# A minibinder against a glutamine amidotransferase from Eubacteriales

## The starting design

The starting design was a 67-residue minibinder that met its target, a glutamine amidotransferase from Eubacteriales or possibly one domain of it, with a helix and a strand.

Target: MKKIIYLYILESMAEWEVGYILQAISMESMLKKQNREFVIKTVGTSKNPIQTIGGLTITPDCLLDEMDEYNMVALLLPGAESWNSEENNQILEKALSYIDNGILVGAICGATLALADLKV

Starting design: MTLFERLRAAGFSELLALIATANLQTYRAADPDLTVVEEIDPDRRRYRFQGTTTAGEVFNFEIIERR

Folding the sequences together gives this model.
């Protein structure tokens, strides 16, 4: 049974902000030698790769409409310089819905402001 | 108590406690003297922190889970 943690990727994201999170999730399963419950997948608004602040090129594993919301347990929104772009409105609206449906939503730096602007 | 232990004692999930602790570690690894202001809100199922480095840089984090 897979439980999916989605990482939203976007242009000029601060990818280093999620590094310790990815390590913690992956090493916890490995060090305990238990069946791995979590898989991390990246999601974006287009299949084109994005460039991160730290110098990585990342192609998303899937698009927003391809996410497995049935198996999703978490959505992570990293900091980024591009949060004011309109293309990000859809994931932010989904994040508010996910919170209501028992999905964990984490937001870092600029993502916290973008998410707060949608909450009423 | 560690942050992880405090969050678990407040009734947050293991996954939330793991993610929040790992994110804080990102900033403490870069600045061990980081000033941290935390808000643990079990009623809203929300954890926030604001970290301020010795150089004055500010970092924010928020994580929420449904009850």
């Amino acid at each position: 049974m897979k439980k999916i943690i989605y990482l939203y990727i976007l242009e000029s994201m601060a990818e280093w902000e999620v590094g310790y999170i990815l390590q913690a999730i992956s090493m916890e399963s490995m060090l305990k030698k238990q069946n791995r419950e979590f898989v991390i997948k990246t999601v974006g608004t287009s299949k084109n790769p994005i460039q991160t602040i730290g110098g990585l090129t990342i192609t998303p594993d899937c698009l927003l409409d391809e996410m497995d919301e049935y198996n999703m347990v978490a959505l992570l929104l990293p900091g980024a310089e591009s949060w004011n772009s309109e293309e990000n409105n859809q994931i932010l609206e989904k994040a508010l819905s996910y919170i209501d449906n028992g999905i964990l939503v984490g937001a870092i730096c600029g993502a916290t402001l973008a998410l707060a602007d949608l909450k009423v | 108590m560690t942050l992880f232990e405090r969050l678990r004692a407040a009734g947050f999930s293991e996954l939330l406690a793991l993610i929040a602790t790992a994110n804080l570690q990102t900033y403490r690894a870069a600045d061990p003297d980081l000033t941290v202001v935390e808000e643990i809100d079990p009623d809203r199922r929300r954890y926030r922190f604001q970290g301020t480095t010795t150089a004055g840089e500010v970092f924010n984090f928020e994580i929420i889970e449904r009850r």

The binder's second helix lay across the target, with Leu15, Leu16 and Ile19 against a hydrophobic patch that included target Ile5, Phe38, Leu76 and Leu104. Further along, binder Ala22, Gln25 and Ala29 met target Tyr20, while binder Thr26 and Tyr27 reached target Trp16. The binder's third strand paired with the target, forming backbone hydrogen bonds from Asn60, Glu62 and Ile64 to target Cys109, Ala107 and Val105, respectively.

All structures and changes in binding described here were computed, and none was measured. Each trial made one or two swaps in the binder and was compared with the running best.

## The strand and the rim of the interface

Trial 1 made the swap Phe61Tyr, and predicted affinity sank below that of the running best. Both rings rested against target Ile108, so the contacts did not explain the loss. The added hydroxyl may have been costly to bury in a nonpolar spot.

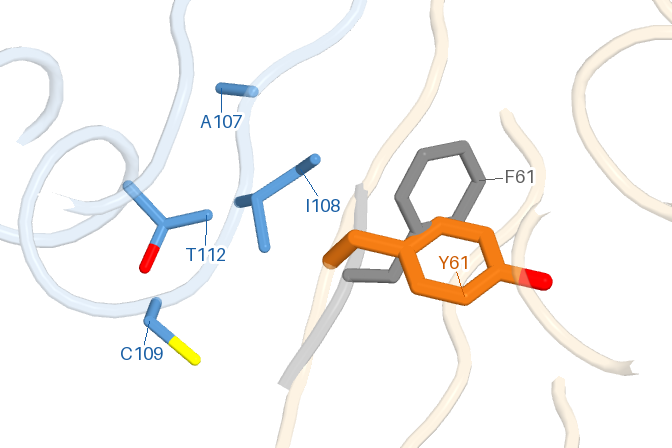
Phe61Tyr near target Ile108 and Cys109, with the old side chain in gray, the new one in orange and the target's residues in blue. Each close-up shows one of several predicted models, with close polar atoms joined by dashes; some don't hold up in repeat predictions, and the text doesn't count them.

In trial 2, Glu14Ile, the modelled bond with the target was about as strong as in the running best. The glutamate had formed a salt bridge with target Lys32 but also sat near the like charge of target Glu28, whereas isoleucine made no lasting contact. Losing an attraction and a repulsion together may have evened out. Glu14 stayed.

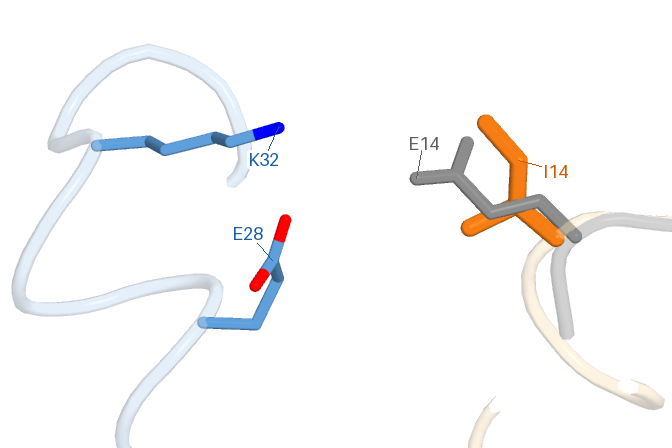
Glu14Ile with target Glu28 and Lys32.

Trial 3, Arg66Phe, was predicted to reduce binding. From its loop just past the strand, the arginine had lain against target Ile99, Asp100 and Gly102, and the variant could not be placed with confidence. A wholly nonpolar ring may have been a poor match for this partly polar rim.

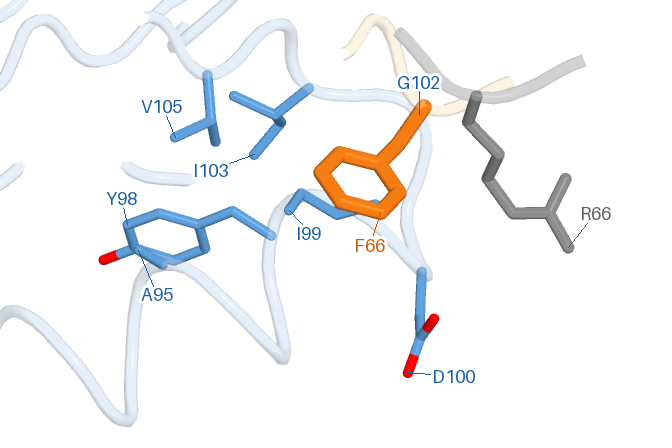
Arg66Phe, laid onto the earlier design's pose, with target Ile99, Asp100 and Gly102.

## The middle and start of the helix

With Ala22Asp in trial 4, predicted affinity fell far below that of the running best. The alanine's methyl group had fitted against target Tyr20 and Ile21, and the model found no reliable arrangement for the variant. Aspartate probably brought too much bulk, as well as a charge, to a close hydrophobic contact.

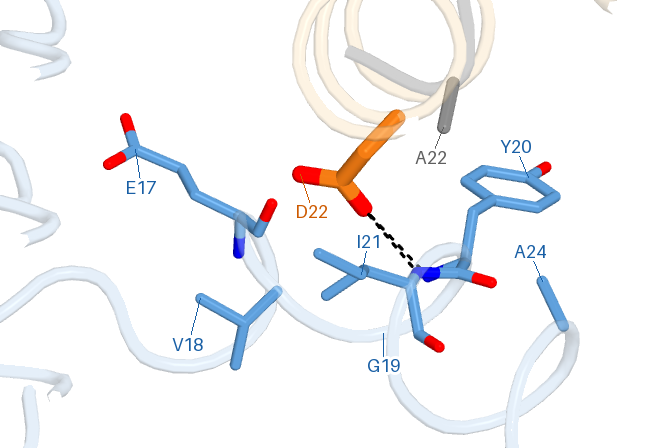
Ala22Asp with target Tyr20, Ile21 and their neighbours.

In trial 5, Ala22Leu/Gln25Leu, the computed bond was much weaker than in the running best. Both original residues had touched target Tyr20, and the variant's position on the target became uncertain. Leucine might seem a natural partner for an aromatic ring, but it needs room. This trial alone could not show which swap was responsible.

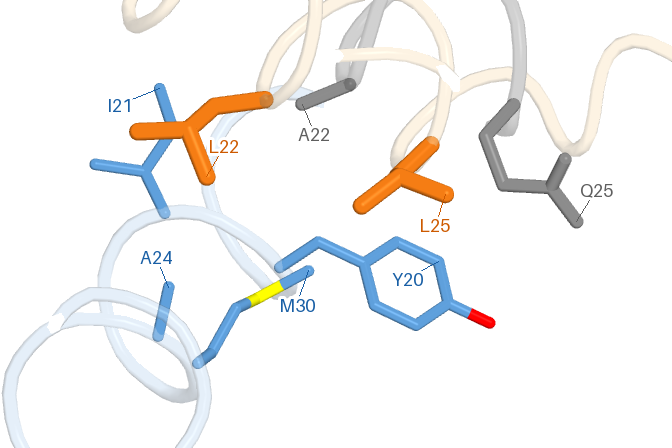
Ala22Leu/Gln25Leu with target Tyr20, Ile21 and Ala24.

Trial 6 combined Leu15Thr/Leu18Phe and was predicted to weaken binding. Binder Leu15 had nestled among target Ile5, Phe38 and Leu104, and binder Leu18 had covered target Ala24. No trustworthy model of the complex emerged. The small, polar threonine may have underfilled the patch, or the phenylalanine may have crowded the helix, but neither was tested alone.

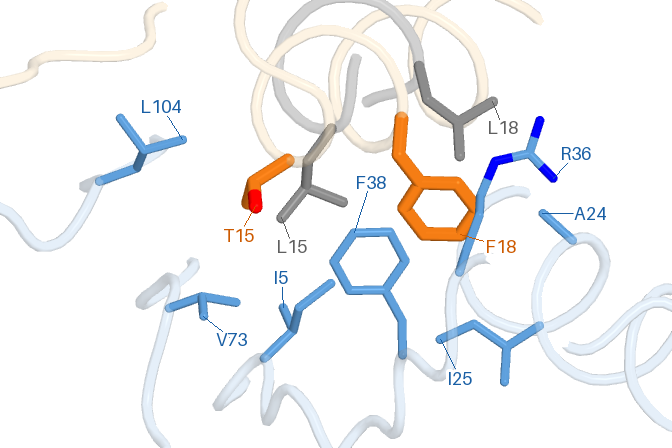
Leu15Thr/Leu18Phe with target Ile5, Ala24, Phe38 and Leu104.

## Along the strand and beneath the helix

Asn60Leu, in trial 7, lowered predicted affinity relative to the running best. The asparagine had made a backbone hydrogen bond with target Cys109, and the variant had no dependable placement. Leucine can make the same backbone bond, so the side chain was the likelier cause. With target Thr112 nearby, the site may have preferred a polar group.

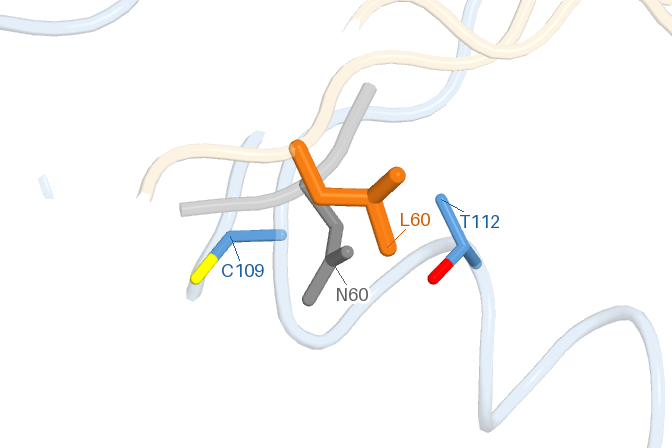
Asn60Leu with target Cys109 and Thr112.

In trial 8, Ile19Val, the modelled bond was about as strong as in the running best. Valine, one carbon shorter, still touched target Ile21 but no longer reached target Leu76, and binder Tyr27 lost its contact with target Trp16. Neither contact appeared essential, though Ile19 was retained.

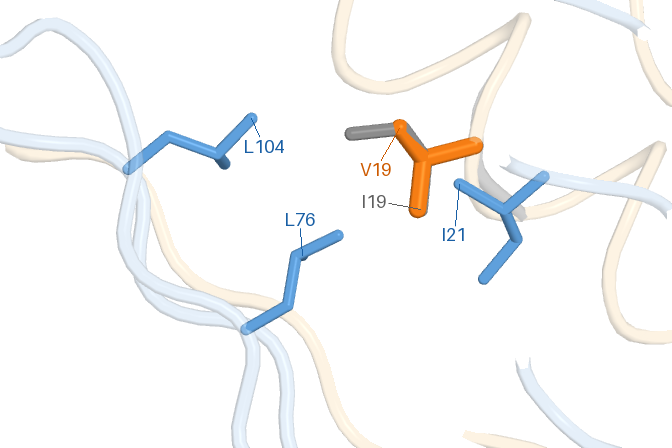
Ile19Val with target Ile21, Leu76 and Leu104.

Trial 9 tested Ala22Leu alone, and the prediction was a large drop in binding. The snug fit against target Tyr20 and Ile21 again gave way to an uncertain complex, so this swap was enough to account for trial 5. Since both a charged and a hydrophobic replacement had fared so badly, size was the likeliest constraint.

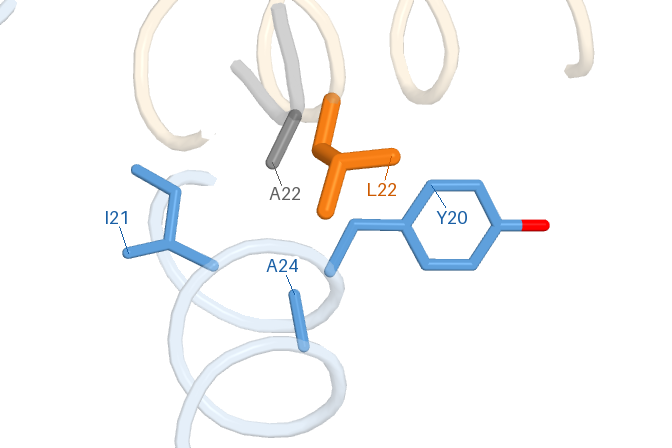
Ala22Leu with target Tyr20, Ile21 and Ala24.

After Arg66His in trial 10, predicted affinity stayed level with the running best. Histidine preserved the contacts with target Ile99, Asp100 and Gly102. Set beside the phenylalanine result, this suggested that a ring was acceptable if it was polar, and that a full positive charge was unnecessary. The arginine remained in place.

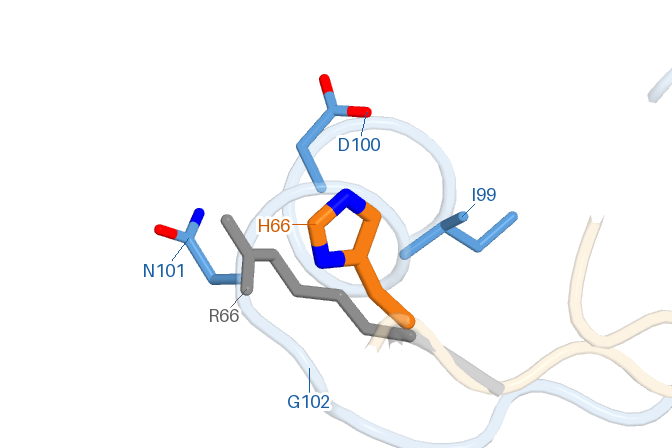
Arg66His with target Ile99, Asp100 and Gly102.

## Around target Trp16 and Tyr20, and the neighbouring strand

In trial 11, Thr26Leu, the computed bond roughly matched that of the running best. Threonine had touched only target Trp16, while leucine also reached target Glu17 and Tyr20. There was evidently space for a longer side chain, but extra nonpolar contact brought no clear benefit, and the swap was not kept.

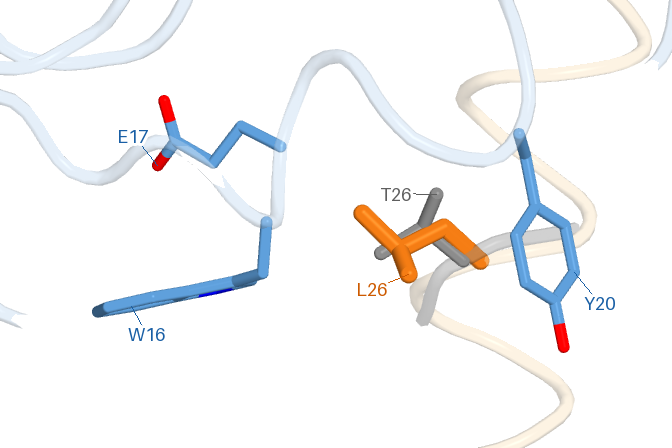
Thr26Leu with target Trp16, Glu17 and Tyr20.

Trial 12, Ala29Tyr, was predicted to reduce binding sharply. The alanine had sat against target Tyr20, and the model could not settle on a placement for the variant. As at binder position 22, a small side chain probably let the helix lie close to the target's ring, an approach that tyrosine would obstruct.

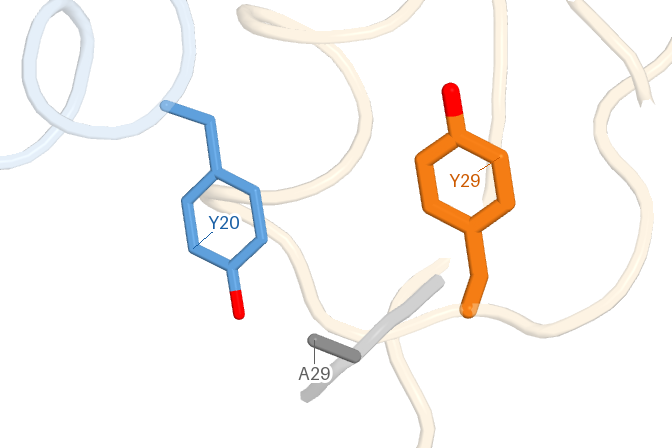
Ala29Tyr, laid onto the earlier design's pose, with target Tyr20.

Trial 13 paired Ile19Leu/Glu62Val, and predicted affinity slipped below that of the running best. Leucine still met target Ile21 and Leu76, and valine kept the backbone bond to target Ala107 while adding contact with target Thr112. Elsewhere, binder Leu15 reached target Val73, and binder Arg44 met target Ile99 and formed a salt bridge with target Asp100. However, binder Thr26 and Tyr27 left target Trp16, and binder Phe59 left target Cys109. The binder seemed to have shifted unfavorably, though neither swap could be singled out.

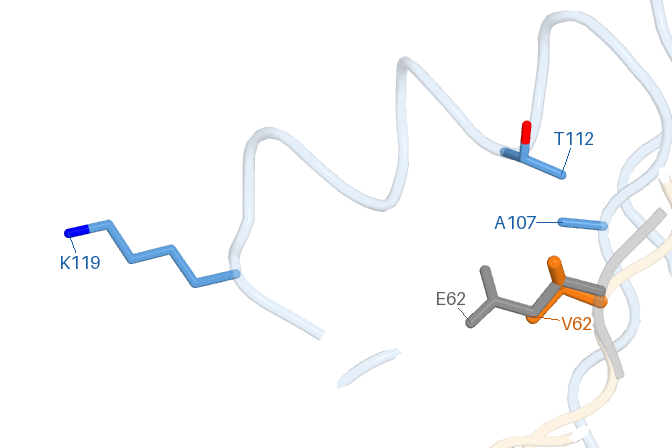
The Glu62Val swap with target Ala107, Thr112 and Lys119.

In trial 14, Gln25Pro, the modelled bond was weaker than in the running best. Glutamine had leaned on target Tyr20, and the variant's binding geometry was unresolved. Proline lacks the backbone hydrogen that a helix relies on, so it probably distorted this stretch as well as removing the glutamine's reach.

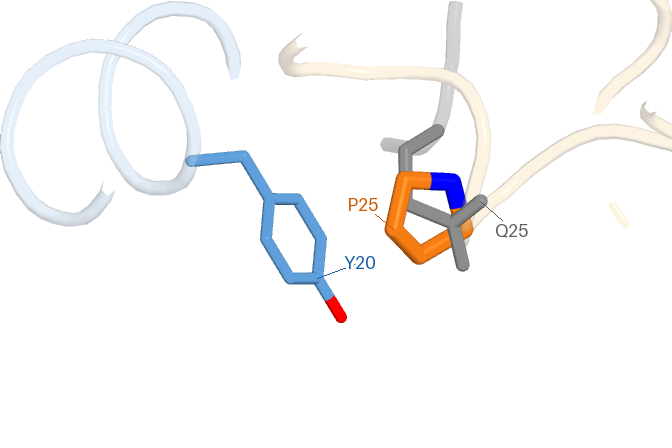
Gln25Pro with target Tyr20.

Ala29Asp, in trial 15, was predicted to diminish binding. The aspartate held no stable contact with the target, giving up the alanine's place against target Tyr20. As in trial 13, binder Thr26, Tyr27 and Phe59 lost their contacts, while binder Arg44 gained target Ile99 and Asp100. Binder Asn60 also formed a hydrogen bond to target Thr112. These gains apparently did not make up for the helix end lifting away, which again pointed to a small, nonpolar residue at position 29.

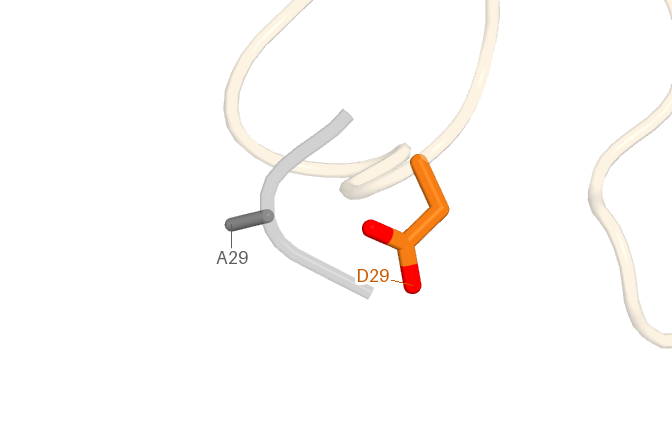
Ala29Asp, with the old binder laid onto the new pose and no target residue close enough to be drawn.

## Target Leu104, the strand edge and the helix face

With Leu16Ala in trial 16, predicted affinity rose above that of the running best. Alanine still touched target Leu104, and the only other change was that binder Ile63 lost contact with target Gly106. The contacts offered no clear explanation, though alanine favors helices and may have eased crowding. This variant became the running best.

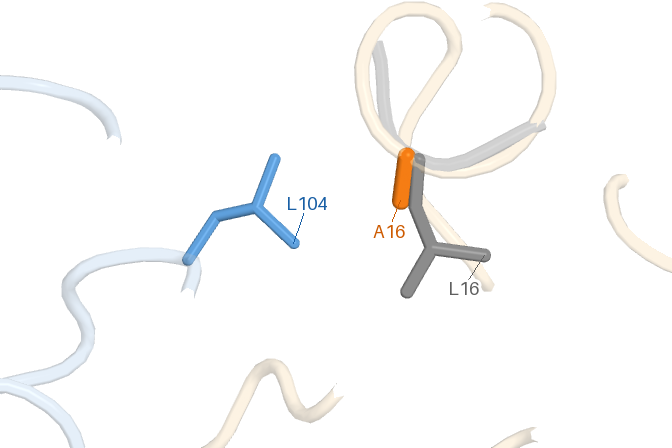
Leu16Ala with target Leu104.

In trial 17, Asn60Asp/Glu62Leu, the computed bond was stronger than in the running best, which now carried Ala16. Both backbone bonds, to target Cys109 and Ala107, survived, and the aspartate also rested against target Thr112 and hydrogen-bonded to it. A carboxylate is a good acceptor for a threonine hydroxyl, which fitted the polar preference suggested by trial 7. Leucine showed no new contact at this stage but removed a negative charge near the one just added. The credit could not be divided, and both swaps were carried forward.

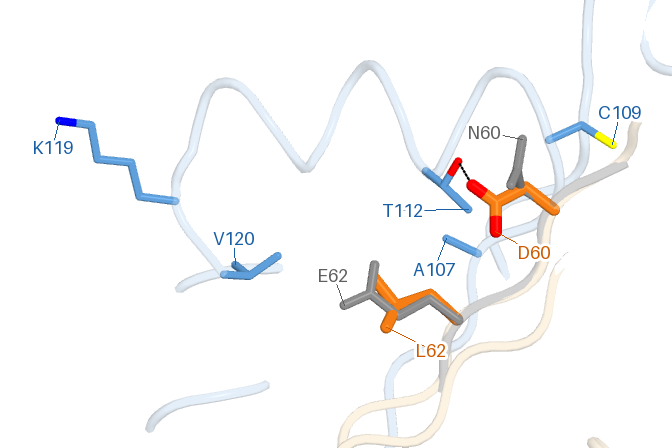
Asn60Asp/Glu62Leu with target Ala107, Cys109 and Thr112.

Trial 18 added Thr26Gln to those three swaps and was predicted to enhance binding. Where threonine had only touched target Trp16, glutamine hydrogen-bonded to the backbone of target Trp16 and Tyr20 and lay against target Glu17 and Tyr20. Binder Asn23 gained a hydrogen bond to the backbone of target Glu17, while binder Tyr27 lost its contact with target Trp16. Leucine had reached the same residues without benefit in the earlier design, so the amide's hydrogen bonds were the likely advantage. The swap joined the running best.

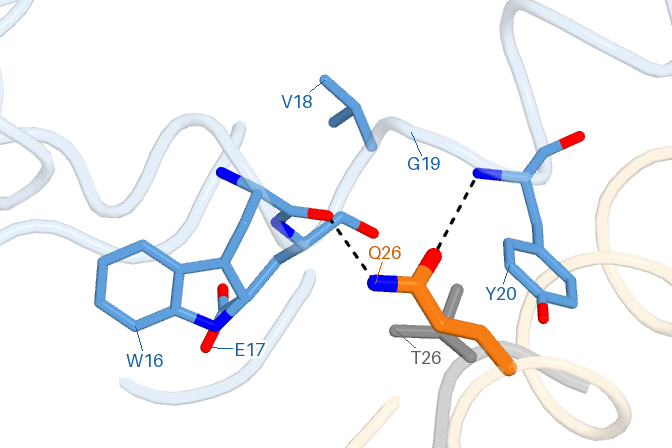
Thr26Gln with target Trp16, Glu17 and Tyr20.

Trial 19, Glu65Gln, left predicted affinity about level with the running best. Binder Glu65 was by then touching target Leu104, and glutamine did the same. The contact presumably depended on their shared shape more than on charge, and the glutamate stayed.

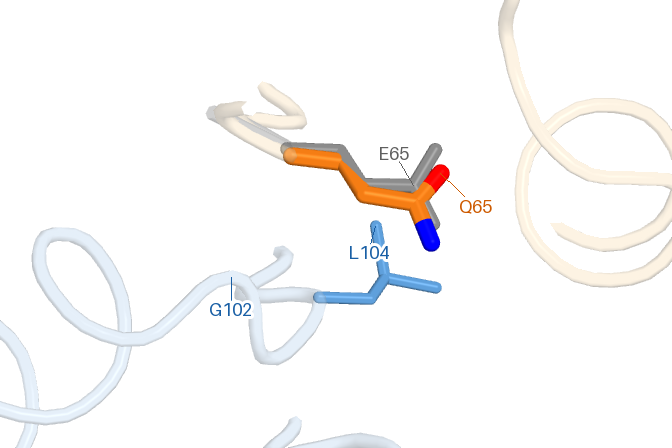
Glu65Gln with target Gly102 and Leu104.

## What this target wants from a binder

The best design overall came from trial 18 and carried Leu16Ala/Thr26Gln/Asn60Asp/Glu62Leu. Its predicted binding was far better than that of the starting design, and its interface was modelled with confidence.

Final design: MTLFERLRAAGFSELAALIATANLQQYRAADPDLTVVEEIDPDRRRYRFQGTTTAGEVFDFLIIERR

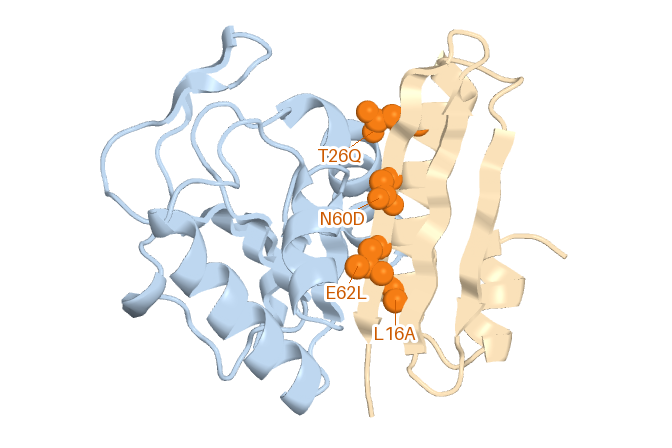
The whole final complex, with the target in pale blue, the binder in pale orange and the side chains that differ from the start as orange spheres.

The predictions favored a helix lying close against target Tyr20 and Ile21, with alanine at binder positions 22 and 29, where every larger replacement did worse. Between them, they favored glutamine at 26 to hydrogen-bond with the target's backbone, accompanied by Asn23 and Gln25. Over the hydrophobic patch, the best model kept binder Leu15 and Ile19, with Leu18 alongside, although valine served at 19 and the two leucines were only changed together. Alanine was preferred to leucine at 16.

On the strand, the predictions favored backbone pairing with target Val105, Ala107 and Cys109, and phenylalanine at binder position 61 against target Ile108. Binder Asp60 and Leu62 were supported as a pair, and both touched target Thr112 in the final model. Positions 14 and 65 tolerated the swaps tried, while 66 accepted either arginine or histidine.

The changes to avoid, by these predictions, were bulk or charge at binder positions 22 and 29, proline within the helix, a hydroxyl on the ring at 61, and wholly nonpolar side chains at 60 and 66. Extra hydrophobic contact alone earned no predicted gain, and the model favored a close fit with polar groups placed where the target could answer them.